The surface covered by this nanobody was a largely helical face of an EthD domain-containing protein from Actinomycetes, where hydrophobic side chains lay among charged ones beside a β-sheet. Nothing here was measured: all structures and effects on binding were predicted.

Target sequence: MIKYIALYKRPADAEDFDEKYFGSHLPLIDRTPGLLRQEVAHVTRTYVPGFLGDAEPYLIAELYFESEAAMKAAFKSPEWQAGGANLTEIGGMDLVAMFAAEIKEEL

Starting nanobody, numbered sequentially rather than by an antibody scheme: QLQLVESGGGLVQAGGSLRLSCTASGSMNDSGWFRQGPGKEREFVAVISARTGSPYYVDSVKGRFTISRDNAKNTLYLQMNSLKSEDTAVYYCAAYERSNRKVTIYWGKGTRVTVSS

Computed backbone of the complex, before any changes:
């Protein structure tokens, strides 16, 4: 199982960003073919300040796919591309770092 | 599971108006309207925050469309004025149903809007 991770820095107006993210972005991404689920969380505390330089982590999105092949196919979908265009429109692309990680063990 | 049923679509002349409704089987959290035009990807139209009541619109519909909700009826509305041919699409309602563990997004089956020139 593959996890796609988006880590967002704190936006200038966090309430406005949340309304746009949860209201417009998540529903578009939810349509992505092969997406098993999404998990979205606000960061409640930074334990090691400065690890990410001056960035303050704010929101973490985790998207689950059956395999790397399924994830790569999903990235070519028009649904995923519409989600990406929306993320740019709401200012999320200026705030985000993205990673893919393989789940080695699920406890 | 939250069920969403759209209504109010139809055929209308350019410059005309339609009002779409979306009735939910239970309470909605944040909710909105999306649309899919012929040969296009589904796109965001409007969303309204359950917490603040604040609407957010895609630029192409600002000033022409108004989103609102009636919580007593579990119903979401989209008032569409000054309709254009590019507004032709299947319109979908989407809403969150929050549980103790997950945010779940539900979609309606859609209602067709055709704007003739």

At the start, binder Phe34, Tyr96, Ile105 and Trp107 gathered around target Pro27. Binder Ser49 and Thr52 met target Glu19, and binder Tyr56 lay against target Lys20 and Ile90. Each candidate carried substitutions in the template, the best nanobody so far.

Predicted binding with Y56R worsened. The tyrosine had rested on target Lys20 and Ile90, whereas the arginine variant could not be placed reliably. A positive charge probably suited this lysine and its hydrophobic neighbour less than a ring did.

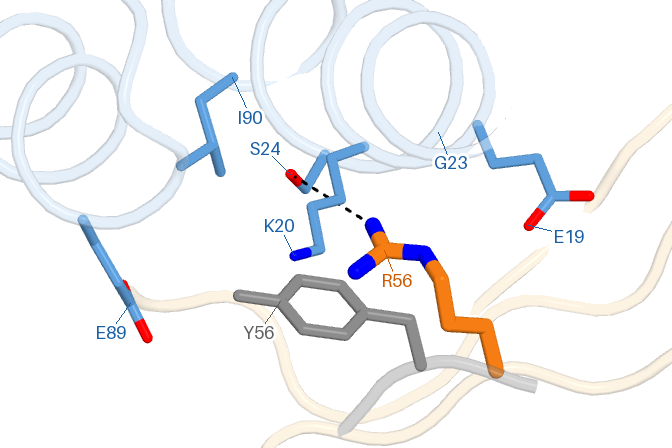
Y56R near target Lys20 and Ile90, with the old side chain gray, the new one orange and target residues blue. Each close-up shows one of several predicted models, with close polar atoms joined by dashes; the text counts only contacts that most of the models share.

Modelled binding after D30Y, K102R and I105V was stronger, and this candidate became the template. Binder Tyr30 reached target Glu19 and Phe22, where aspartate had made no lasting contact. Binder Val105 still met target Pro27 and Asp30, while binder Arg102 approached the like-charged target Arg37. Elsewhere, binder Arg101 gained a salt bridge to target Glu39, and binder Val103 a backbone hydrogen bond to target Gln38. No single substitution could be credited.

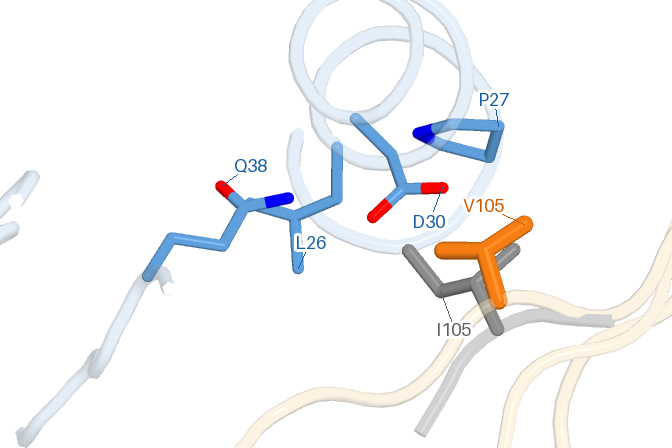
I105V beside target Pro27 and Asp30.

The S54R candidate was predicted to bind on par with the template, which was kept. Serine had grazed target Glu19; arginine formed a salt bridge with target Glu15. Exposed ion pairs often barely repay the cost of shedding water, which may have applied here.

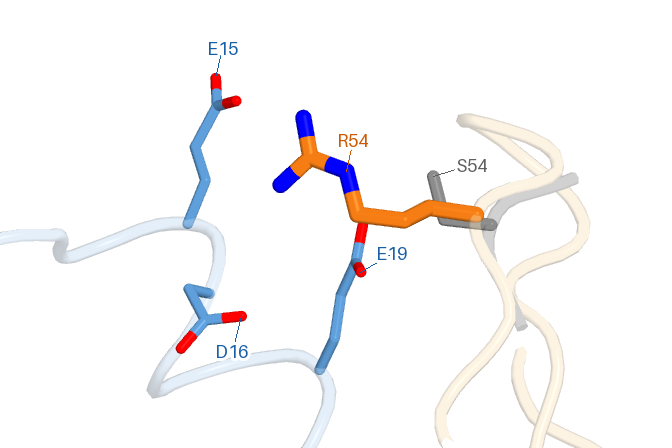
S54R near target Glu15, Asp16 and Glu19.

With Y96I, binding was expected to increase greatly, and the substitution was carried forward. Tyrosine had contacted target Phe22 and Leu26, while isoleucine settled against target Pro27. The compact, branched hydrocarbon plausibly fitted this helix better than the long aromatic side chain.

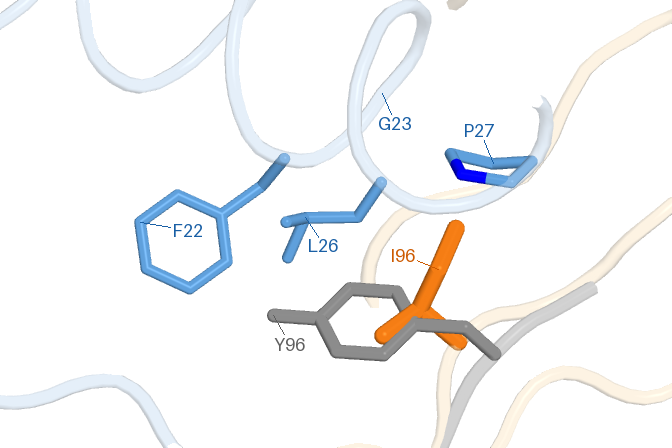
Y96I facing target Phe22, Leu26 and Pro27.

S54K gave parity in predicted affinity and was not adopted. Lysine, like serine, only brushed target Glu19, and a new salt bridge between binder Arg51 and target Glu15 brought no evident benefit.

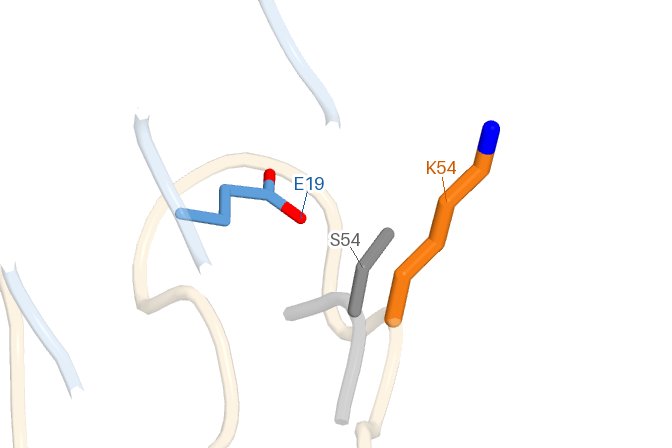
S54K near target Glu19.

For predicted binding, S49D was very harmful. Serine had sat against target Glu19, and with aspartate no dependable complex emerged. Repulsion between two carboxylates was a likely cause.

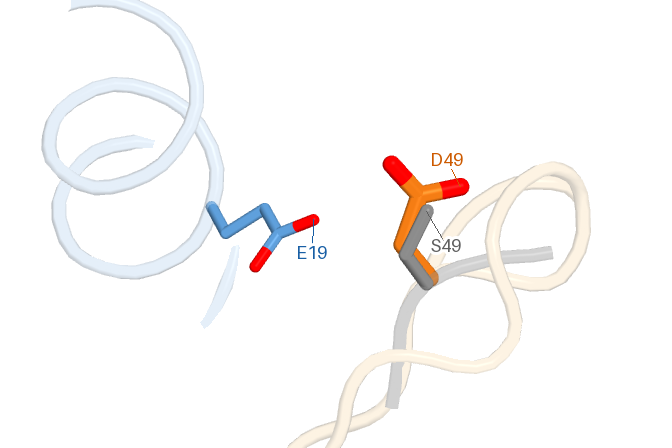
S49D laid onto the earlier pose, beside target Glu19.

Computed binding with Y30F, Y56W and V105N worsened sharply, leaving the docking uncertain. The candidate removed a hydroxyl near target Glu19, enlarged the ring facing target Lys20 and Ile90, and put an amide where valine had met target Pro27. Any of these could have contributed.

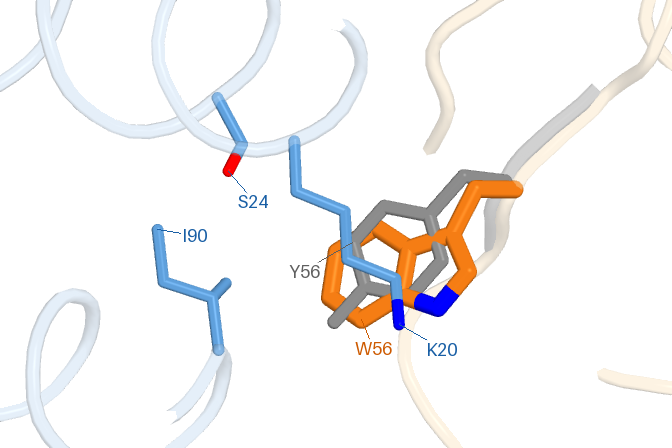
Y56W laid onto the earlier pose, near target Lys20, Ser24 and Ile90.

Predicted binding after S49N, Y56Q and V105F was much weaker, again without a trustworthy arrangement. Losing the ring on target Lys20 and Ile90, or crowding target Pro27, might explain this, but neither was separated from the change beside target Glu19.

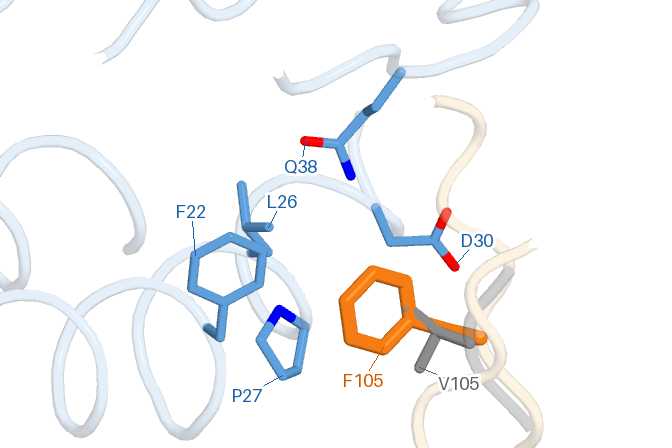
V105F near target Leu26, Pro27 and Asp30.

The V103W candidate was predicted to bind far more weakly than the template. Valine had nestled among target Leu26, Gln38 and Val40, pairing its backbone with that glutamine. Tryptophan reached target Phe22 and hydrogen-bonded to the backbone of target Val40, but the original pairing vanished. Binder Arg101 also lost its bonds to target Glu39 and Val40, suggesting that the bulky indole displaced the loop along the strand.

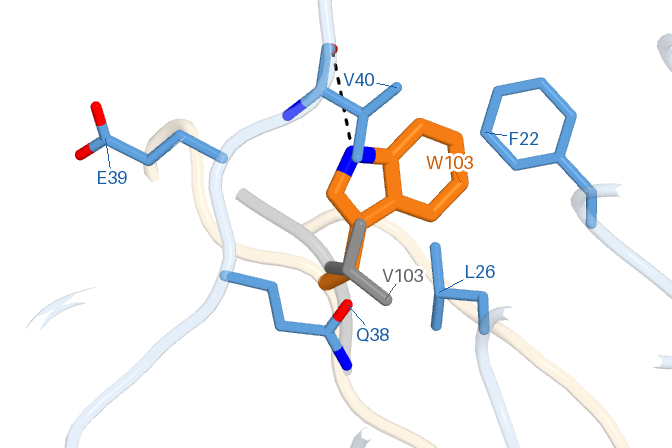
V103W among target Phe22, Leu26, Gln38 and Val40.

With Y56D, I96Y and V103I, binding was expected to decrease greatly. Binder Asp56 kept target Lys20 but lost target Ile90, and binder Tyr96 traded target Pro27 for Phe22. Binder Ile103 still touched target Leu26 and Val40, yet the loop's backbone bonds to target Gln38 and Val40 disappeared. The damage may have been shared among these sites.

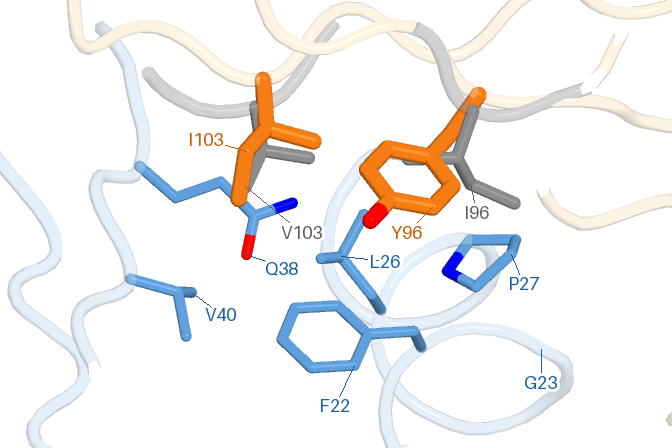
V103I and I96Y near target Phe22, Pro27, Gln38 and Val40.

S49N, S54R, P55T and R101G gave a gain in predicted affinity, and all entered the template. Binder Asn49 and Tyr30 now hydrogen-bonded to target Glu19 in place of binder Thr52. Binder Arg54 lay along target Glu15 and Glu19, while position 55 stayed out of contact. Binder Gly101 gave up the salt bridge to target Glu39 but kept the backbone bond to target Val40, so that ion pair appeared dispensable.

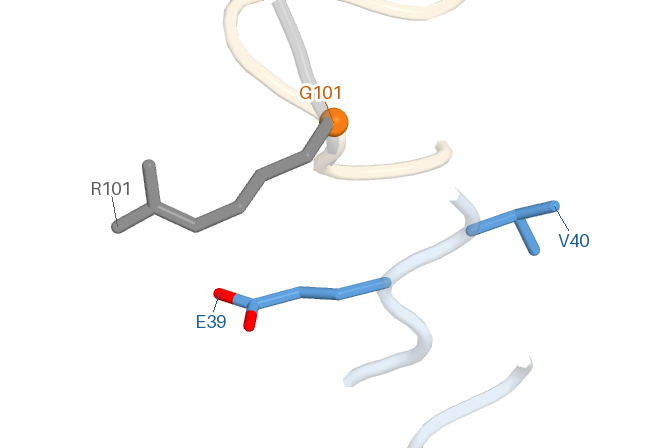
R101G beside target Glu39 and Val40.

Modelled binding with Y56P worsened. Proline touched target Glu19 and Lys20 but no longer reached target Ile90, again suggesting that tyrosine was useful for spanning the lysine and isoleucine.

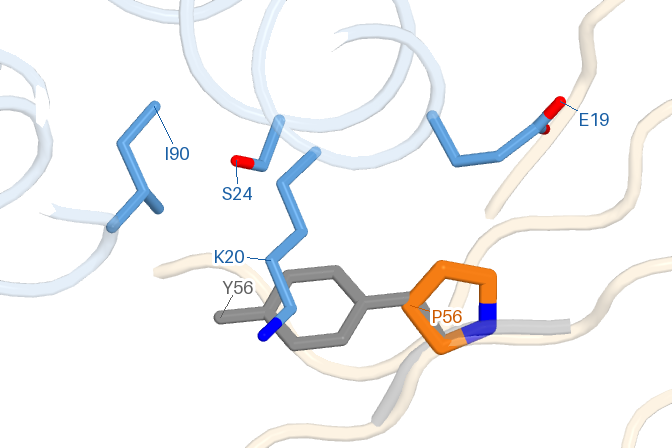
Y56P near target Glu19, Lys20 and Ile90.

Predicted binding after T52S, R98L and T104Y was stronger, making this the template. Binder Leu98 rested on target Val40, whereas arginine had met target Phe22. Binder position 52 still only skimmed target Glu19, and position 104 had no persistent partner. The aliphatic pairing was a plausible contributor, though it was not tested alone.

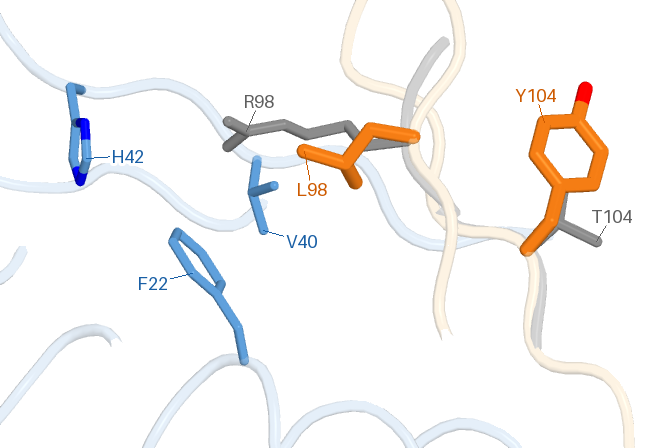
R98L and T104Y with target Phe22, Val40 and His42.

The candidate carrying M28A, S31M and N100G was predicted to bind about as well as the template, which stayed. None of these positions held a stable target contact before or after.

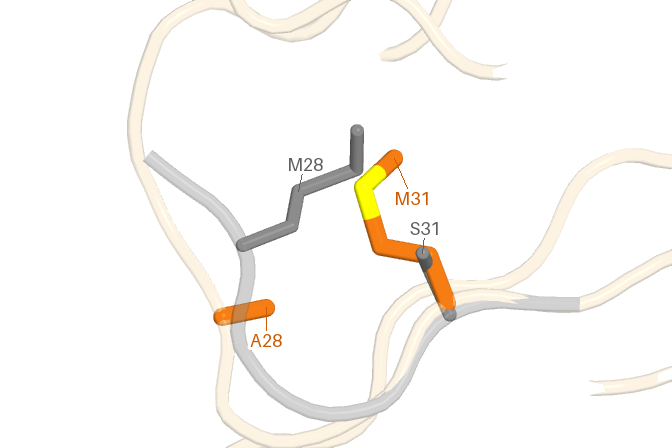
M28A and S31M, with no target residue close enough to draw.

With R54N, G101V and R102Y, binding was expected to decrease. Binder Asn54 offered target Glu15 a hydrogen bond where the template's arginine had a salt bridge. Binder Val101 and Tyr102 both leaned on target Glu39, and binder Leu98 shifted from target Val40 to Phe22. The new contacts apparently did not offset those lost.

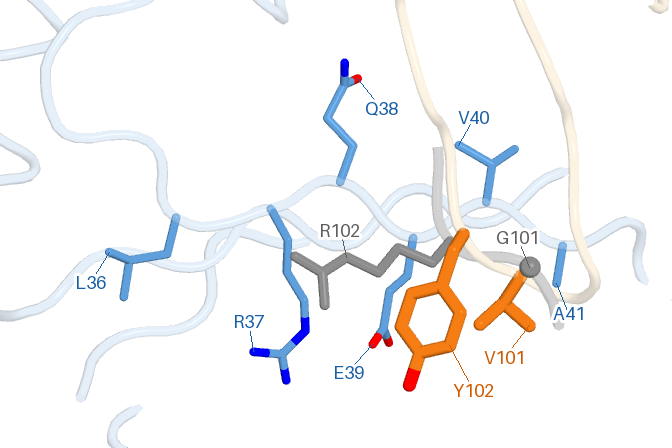
G101V and R102Y along target Arg37, Glu39 and Val40.

R54K, I96G, G101K and V103N gave a large loss in predicted affinity, with no reliable placement. Glycine removed the side chain on target Pro27, and asparagine made the partner of target Leu26 and Val40 polar. These changes probably mattered more than the lysines, although none was isolated.

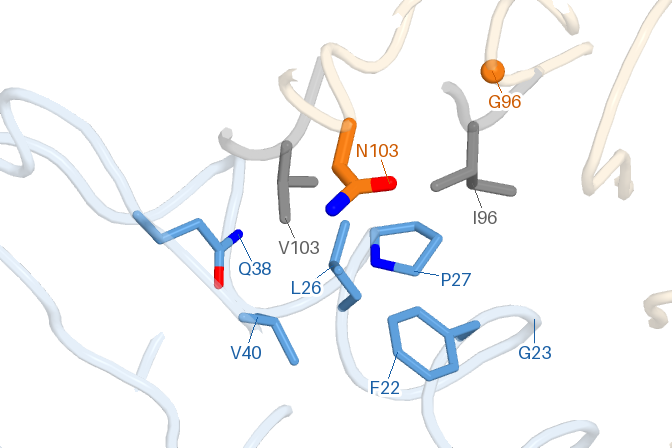
V103N and I96G near target Leu26, Pro27 and Val40.

For computed binding, R102H, V103T and V105H were together very harmful. Binder His102 hydrogen-bonded to target Glu39, and binder Thr103 and His105 to target Gln38. However, threonine lost valine's backbone pairing and its contact with target Leu26. Polar side-chain bonds seemed a poor exchange for that fit.

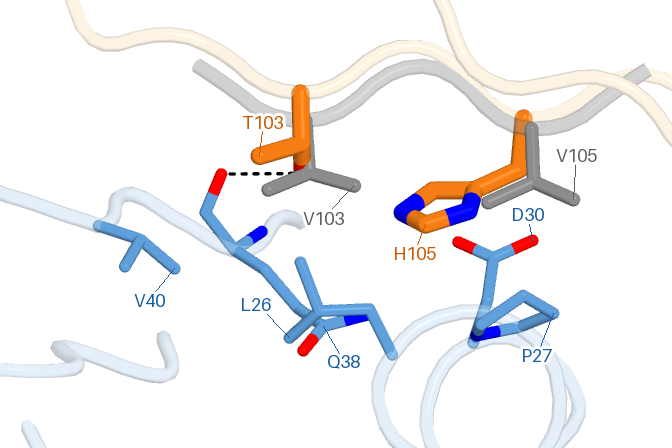
V105H and V103T near target Leu26, Pro27 and Gln38.

Predicted binding with S52Y, R54H and R102W worsened. Binder Tyr52 remained peripheral, while binder Trp102 spread over target Arg37, Gln38, Glu39 and Tyr64. Binder His54 lacked the salt bridge to target Glu15, and binder Tyr30 lost its hydrogen bond to target Glu19, which may have outweighed the broader packing.

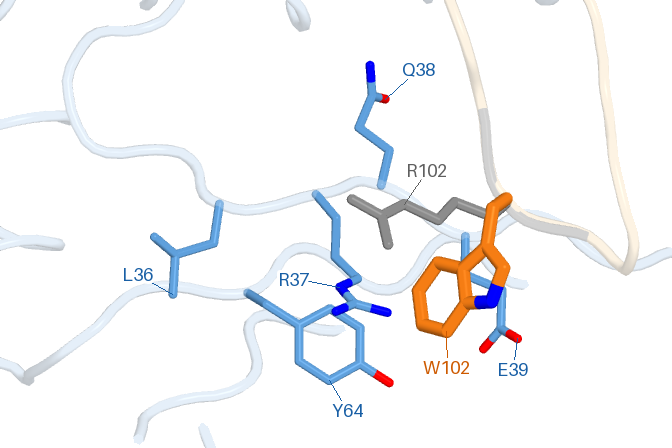
R102W beside target Arg37, Gln38, Glu39 and Tyr64.

Modelled binding after L98Q, R102Y and V103M was weaker. Binder Tyr102 met target Arg37 and Glu39, and binder Met103 extended to target Phe22 while keeping its backbone bond. But binder Gln98 scarcely reached target Val40, and binder Gly101 lost its bond to that residue, so a looser hold there was a possible cause.

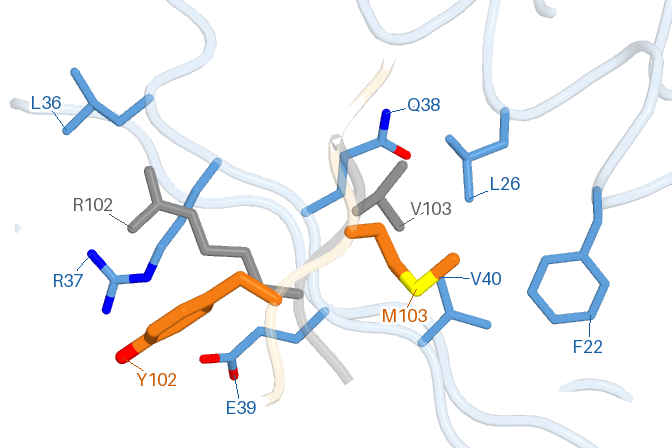
V103M and R102Y near target Phe22, Arg37, Glu39 and Val40.

The best design overall combined D30Y, S49N, T52S, S54R, P55T, Y96I, R98L, R101G, K102R, T104Y and I105V, and was predicted to bind far better than the start, with a confidently modelled interface.

Final sequence: QLQLVESGGGLVQAGGSLRLSCTASGSMNYSGWFRQGPGKEREFVAVINARSGRTYYVDSVKGRFTISRDNAKNTLYLQMNSLKSEDTAVYYCAAIELSNGRVYVYWGKGTRVTVSS

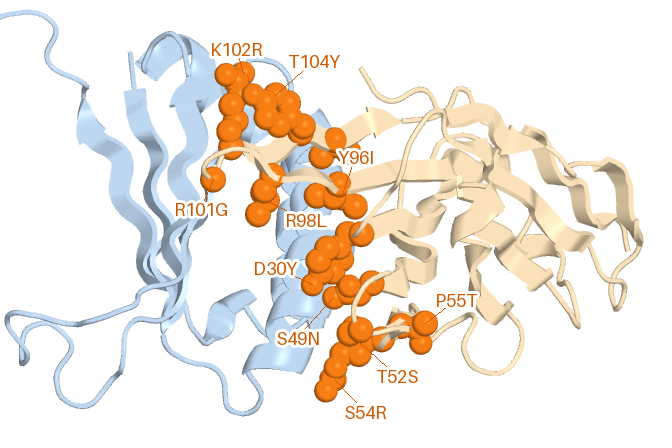
The final complex, with the target pale blue, the binder pale orange and side chains changed from the start as orange spheres.

The predictions favored compact hydrophobic side chains at the centre. Binder Ile96, the clearest single gain, joined binder Val105, Phe34 and Trp107 around target Pro27. Binder Val103 and Leu98 covered target Val40, while the backbones of binder residues 101 and 103 paired with the target strand. Further out, the favored designs kept binder Tyr56 across target Lys20 and Ile90, and offered target Glu19 neutral hydrogen-bond donors, binder Tyr30 and Asn49.

The predictions disfavored an acid at binder position 49, replacement of binder Tyr56, and bulky or polar residues at binder positions 103 and 105, though much of that last evidence came from combined substitutions. An added peripheral salt bridge was not enough on its own to improve predicted binding.